# Reading a nanobody interface with a cold shock domain protein

The target is a cold shock domain-containing protein from Gammaproteobacteria, and the binder is a nanobody. Every structure and outcome here comes from computation, with nothing measured at the bench.

Target sequence: MQRGDEYQPSDNLGGGEKTGSISDMVYSKGYGFIYSPGFDDNIFFHASGVEDNLFNDLHEGMDVCFSVERGNRGLVATGVKKV

Starting nanobody: QVQLQESGGGLVQAGGSLRLSCAVSGIIASLYTMYWYRQAPGKQRELVAIIFSKGSTKYADSAKGRFTISRDNTKNTVYLQMDNLKPEDTAVYYCNARRGSANYWGQGTQVTVSS

Here is the predicted structure of the unmutated complex.
């Protein structure tokens, strides 16, 4: 069963800035997920991908902008910052 | 076994109200971000509303001011209160639960708004 580990978005080909909302945070492990229109699954990000070392200032429901890259386990958000 | 079971759909006249329910089993709904989506005939599925694990909400522009997402944690159930319904709200409405990489869908409930 394909679970979307390697997302193949049709509207993601240009690689430009994306927007979304923080869906969940795992502060103790240093990562979270973003809901973004146009993606079938929420997008993983690590604290190191958050601008200005502000990971601990992010919370569920915040609007953010970010870029998307392919990682070994699927799509990864980088350049994450509050909008 | 995770199940999301929508109910409360039906036929209603324009200007009327419906409350949709999403009964959740196999997971604790309050630990998930919960979504309502809808899909009209011939259209792509679109977001209607979000309720995050900690209770904050967001709405699509088409739903703002008319629809309210809520959750009853004692019943493990998510609701969509739909007021001032319009014919363009006619669609199958789906409940969706996501946490991390987990992503579960219900089977949908039909809402039909007659003029």
């Amino acid at each position: 069963m394909q679970r979307g580990d390697e997302y193949q978005p049709s509207d993601n080909l240009g690689g430009g800035e994306k927007t979304g909302s923080i869906s969940d945070m795992v502060y103790s492990k240093g990562y979270g997920f973003i809901y973004s229109p146009g993606f079938d699954d929420n997008i993983f990000f690590h604290a190191s991908g958050v601008e200005d070392n502000l990971f601990n200032d992010l919370h569920e429901g915040m609007d953010v902008c970010f870029s998307v890259e392919r990682g070994n386990r699927g799509l990864v958000a980088t350049g994450v910052k509050k909008v | 076994q995770v199940q999301l079971q929508e109910s409360g759909g039906g036929l209603v006249q324009a200007g009327g109200s419906l409350r949709l329910s999403c009964a959740v089993s196999g997971i604790i709904a309050s630990l998930y971000t919960m979504y309502w989506y809808r899909q009209a005939p011939g259209k792509q599925r679109e977001l209607v509303a979000i309720i995050f694990s900690k209770g904050s909400t967001k709405y699509a522009d088409s739903a703002k001011g008319r629809f309210t997402i809520s959750r009853d944690n004692t019943k493990n159930t998510v609701y969509l209160q739909m007021d001032n319904l319009k014919p363009e709200d006619t669609a199958v409405y789906y409940c969706n639960a996501r946490r991390g990489s987990a992503n579960y869908w219900g089977q949908g409930t039909q809402v039909t708004v007659s003029s």

Positions are numbered sequentially along each chain, without an antibody numbering scheme.

The starting design sits across the target's strands and neighbouring loops. Binder residues L47, I50, R98 and Y35 gather around the target's own Y35. In CDR1, T33 hydrogen-bonds to the backbone of target S23. CDR2 faces target S21, S23, E60 and G61, and its K58 forms a salt bridge with target D63. CDR3 hydrogen-bonds to target D24, D40, D41 and N42.

Each candidate is made from the best design so far and compared with it.

## 1. Position 99

What happens when CDR3 takes the swap R to N at position 99?

Result: Computed binding goes down, so R99 stays. Both side chains only graze target D24, and binder F52 gains contact with target S21. The contacts do not explain the loss, though removing a positive charge near an acidic surface may matter.

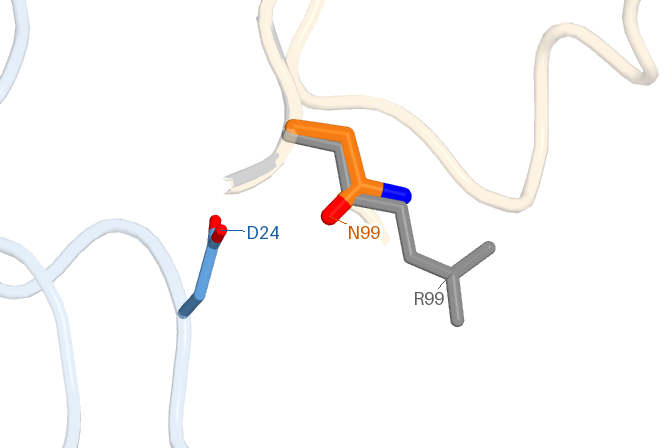
R to N at position 99 beside target D24, with the old side chain gray, the new one orange and target residues blue. Throughout, dashed lines are the polar contacts of just the one model drawn; some don't hold up in repeat predictions, and the text doesn't count them.

## 2. Positions 33 and 98

What about T to N at position 33 in CDR1, together with R to L at position 98 in CDR3?

Result: The pair is predicted to destabilize the complex greatly and is dropped. Binder T33 bonds to the backbone of target S23, while R98 lies against target Y35 and bonds to N42. Leucine's side chain cannot make such a bond, but the candidate cannot be placed reliably, and neither swap can be blamed alone.

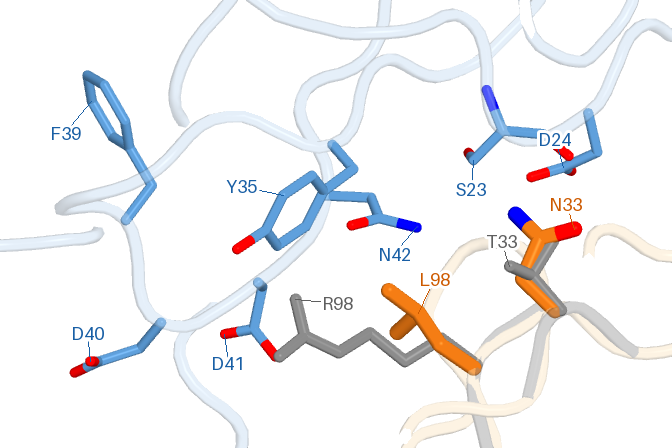
R to L at position 98 and T to N at position 33, laid onto the earlier pose near target S23, Y35 and N42.

## 3. Positions 35 and 56

How does the binder respond to Y to N at position 35 in CDR1, plus S to Q at position 56 in CDR2?

Result: Computed binding falls, and neither swap is kept. The binder's tyrosine rests against target Y35 and bonds to N42, whereas asparagine hardly reaches Y35. Binder Q56 meets target G61 more fully than serine does, and binder Y37 gains a bond to target Y35, but T33 and F52 lose hold of target S23. Thinner cover around the target's ring is one possible cause.

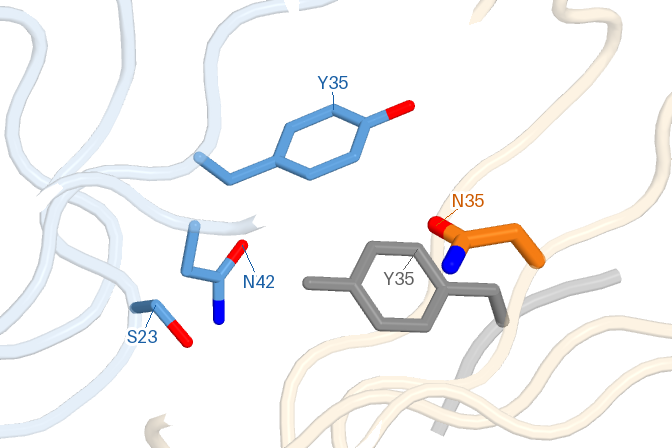
Y to N at position 35, with target S23, Y35 and N42.

## 4. Positions 98 and 100

What follows from two CDR3 swaps, R to K at position 98 and G to F at position 100?

Result: Computed binding goes up, and both are carried forward. Binder K98 gives up arginine's contact with target Y35 and bond to N42, instead bonding to the backbone of D40 and leaning on N42. Binder F100 keeps glycine's backbone bond to target D24 and lays a ring against D24, V26 and F33. Covering that largely nonpolar patch plausibly helps, although this candidate cannot divide the credit.

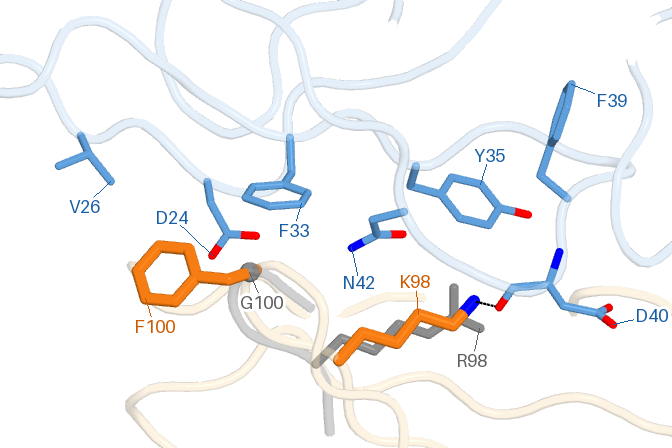
R to K at position 98 and G to F at position 100, with target D24, V26, F33, Y35, D40 and N42.

## 5. Position 50

What does I to D at position 50, in CDR2, do?

Result: Computed binding drops sharply, so I50 stays. Isoleucine sits against target Y35, and with aspartate no dependable binding arrangement emerges. Burying a charge beside an aromatic ring, away from water, is probably costly.

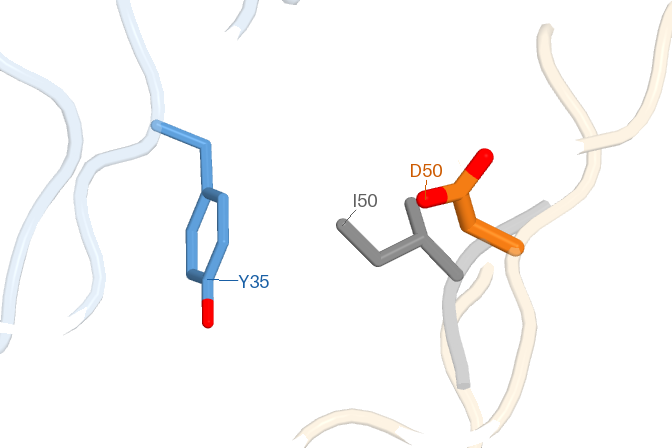
I to D at position 50, with target Y35.

## 6. Position 101

How does S to I at position 101, in CDR3, fare?

Result: Predicted binding is about unchanged, and S101 stays. Isoleucine settles against target F33, which serine only brushes, while binder F52 loses contact with target S21. An added nonpolar contact does not guarantee a gain.

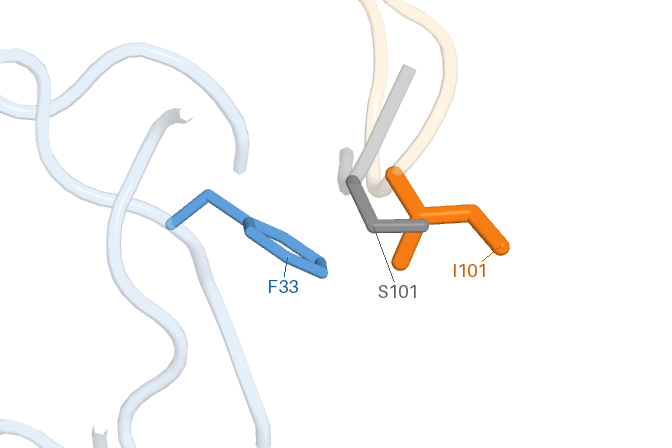
S to I at position 101, with target F33.

## 7. Positions 50 and 103

What if I to Y at position 50 in CDR2 accompanies N to H at position 103 in CDR3?

Result: A large destabilization is predicted, and both are discarded. The candidate has no trustworthy placement. Tyrosine may crowd the space that binder I50 fills beside target Y35, or histidine may fail to reproduce N103's bonds to target D41 and the D40 backbone.

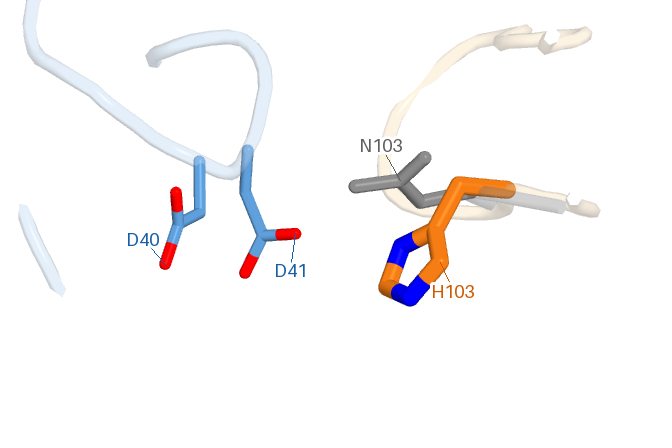
N to H at position 103, with target D40 and D41.

## 8. Position 35

What comes of Y to L at position 35, in CDR1?

Result: Computed binding holds roughly level, so the swap is not adopted. Leucine, like tyrosine, lies against target Y35. Binder Y37 gains a bond to that residue and the F100 backbone gains one to target N42, while K58 loses some contact with target G61. Position 35 apparently does not need a ring.

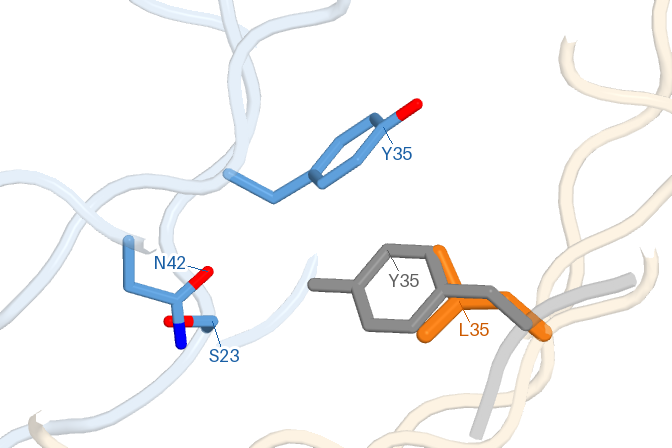
Y to L at position 35, with target S23, Y35 and N42.

## 9. Position 50

What is the effect of I to L at position 50, in CDR2?

Result: The swap is predicted to stabilize the complex and joins the best design so far. Both isomers touch target Y35, and binder F52 and K58 actually lose contact with target S21 and G61, respectively. The contacts leave the gain unexplained; leucine's branching may simply fit better.

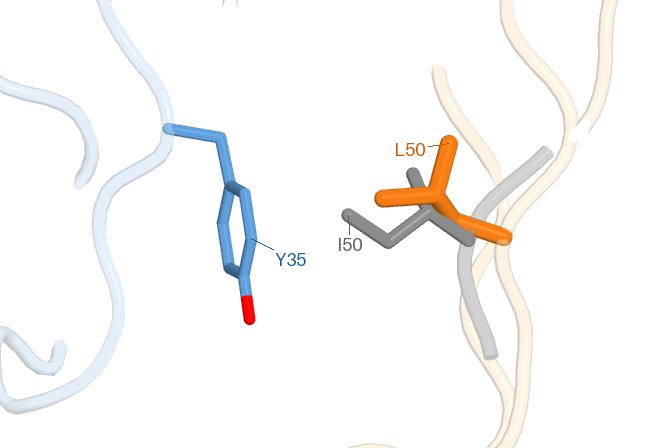
I to L at position 50, with target Y35.

## 10. Position 35

With L50 in place, what does Y to I at position 35, in CDR1, bring?

Result: Computed binding rises, and I35 is carried forward. Isoleucine preserves the contact with target Y35, which binder Y37 now hydrogen-bonds. Binder F52 regains target S21, and K98 meets target D41. The Y37 bond also appears with asparagine and leucine at position 35, so it is not enough by itself. Isoleucine's shape may suit the space beside L50.

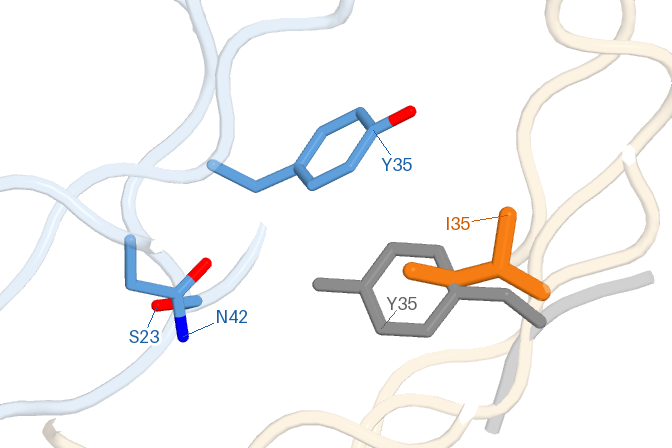
Y to I at position 35, with target S23, Y35 and N42.

## 11. Position 52

What happens with F to Y at position 52, in CDR2?

Result: The complex is predicted to be much less stable, so F52 stays. Phenylalanine covers target S21, S23, E60 and G61. Tyrosine keeps the last three contacts and hydrogen-bonds to S21. That hardly explains so large a loss, though the hydroxyl may be awkward to accommodate.

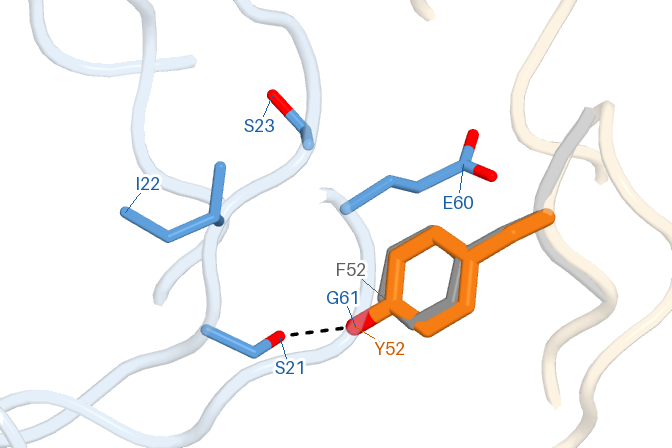
F to Y at position 52, with the old binder laid onto the new pose near target S21, S23, E60 and G61.

## 12. Positions 53 and 103

What about S to H at position 53 in CDR2, with N to Y at position 103 in CDR3?

Result: Computed binding goes far down, and neither is kept. Binder H53 bonds to target E60, replacing a bond from serine's backbone. Binder Y103 touches target D40 and D41 without asparagine's hydrogen bonds. Binder K98 gains a bond to the target F39 backbone but loses D41, and S101 loses target F33. Leaving the acidic loop with fewer partners may hurt, but the swaps are not separated.

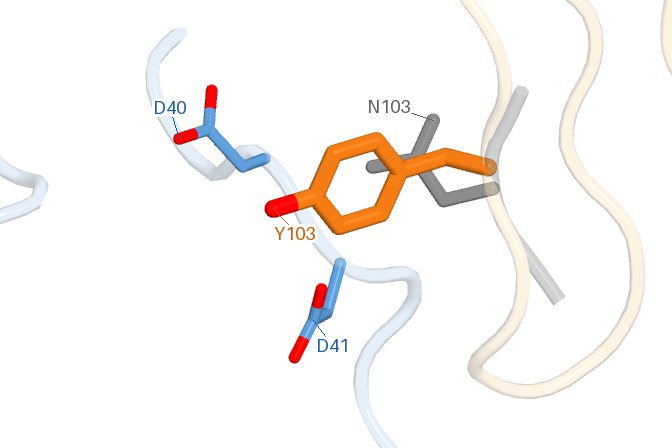
N to Y at position 103, with target D40 and D41.

## 13. Position 100

What does F to G at position 100, restoring the original CDR3 residue, do?

Result: This is predicted to destabilize the complex, so F100 stays. Glycine retains the backbone bonds to target D24 and N42 but loses the ring's contacts with D24, V26 and F33. Binder K58 also lets go of target S21 and G61, and S101 of target F33. This single swap supports a contribution from the phenylalanine side chain itself.

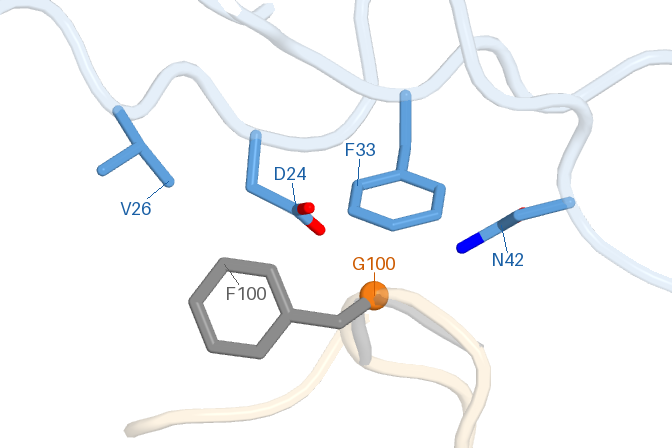
F to G at position 100, with target D24, V26, F33 and N42.

## 14. Position 53

How does the design take S to A at position 53, in CDR2?

Result: There is essentially no change in computed binding, and S53 remains. Both residues bond to target E60 through their backbone, so serine's hydroxyl seems dispensable.

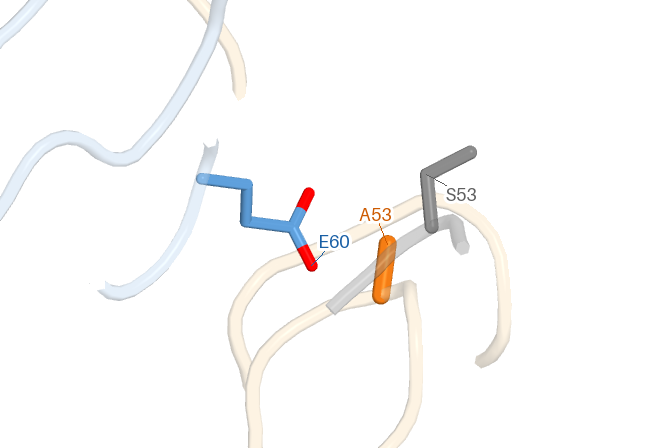
S to A at position 53, with target E60.

## 15. Positions 35 and 53

What follows from I to V at position 35 in CDR1, alongside S to Q at position 53 in CDR2?

Result: The pair is predicted to destabilize the complex severely and is set aside. The shorter valine scarcely reaches target Y35, and binder Q53 meets target D24 in place of the backbone bond to E60. The nanobody repositions, with F52 contacting target Y35 as L47 leaves it. Either a gap at position 35 or bulk at 53 could be responsible.

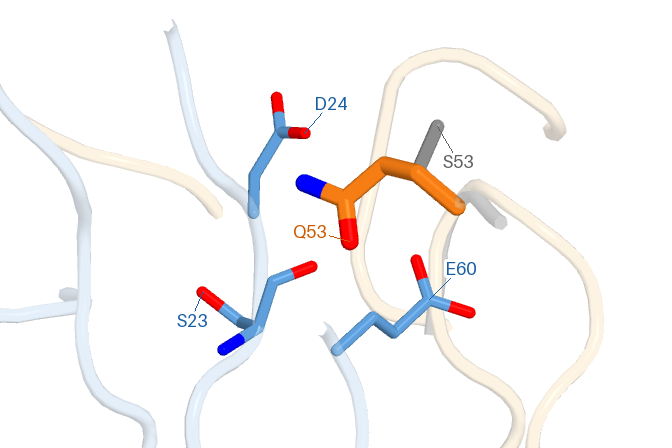
S to Q at position 53, with the old binder laid onto the new pose near target S23, D24 and E60.

## 16. Positions 50 and 53

What do two CDR2 swaps, L to N at position 50 and S to N at position 53, produce?

Result: Computed binding falls steeply, and both are dropped. Binder N50 still touches target Y35, but with a polar amide, and N53 bonds to target E60 in place of serine's backbone bond. Binder L47 moves from target Y35 to P37, while F52 trades target S23 and E60 for Y35. Either swap could be disturbing this cluster.

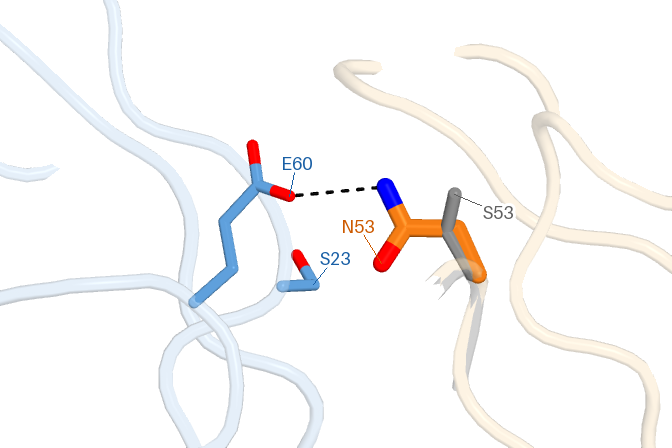
S to N at position 53, with the old binder laid onto the new pose near target S23 and E60.

## What this target wants

The best design overall is candidate 10, carrying Y to I at position 35, I to L at position 50, R to K at position 98 and G to F at position 100. It is predicted to bind far better than the start, with a confidently modelled interface.

Final nanobody: QVQLQESGGGLVQAGGSLRLSCAVSGIIASLYTMIWYRQAPGKQRELVALIFSKGSTKYADSAKGRFTISRDNTKNTVYLQMDNLKPEDTAVYYCNAKRFSANYWGQGTQVTVSS

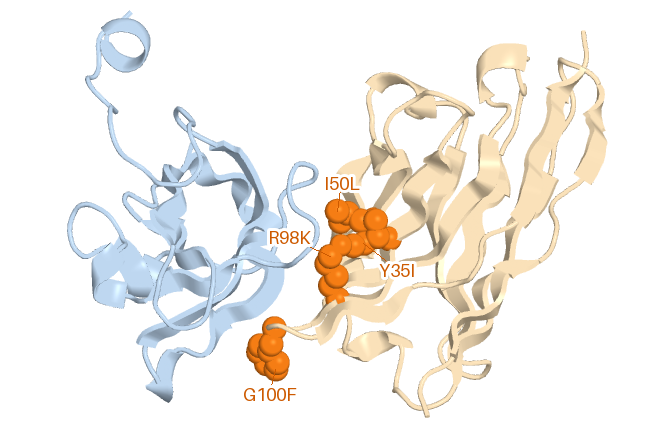
The final complex, with the target pale blue, the binder pale orange and side chains that differ from the start as orange spheres.

The predictions favor a close-fitting nonpolar cluster around target Y35, made of binder I35, L47 and L50, with framework Y37 adding a hydrogen bond. They also favor phenylalanine at binder position 100, covering target V26 and F33, and at position 52, over target S21, S23, E60 and G61.

Polar contacts surround these patches. Binder K98 and N103 engage the target's D40–N42 loop, K58 pairs with target D63, and the backbone at binder positions 53 and 54 holds target E60. Small residues suit position 53, and R99 is preferred to asparagine.

The predictions argue against aspartate at binder position 50, tyrosine at 52 and glycine at 100. Larger residues at 53, rings at 103, tyrosine or asparagine at 50, and valine or asparagine at 35 also warrant caution, although each appears only alongside another swap.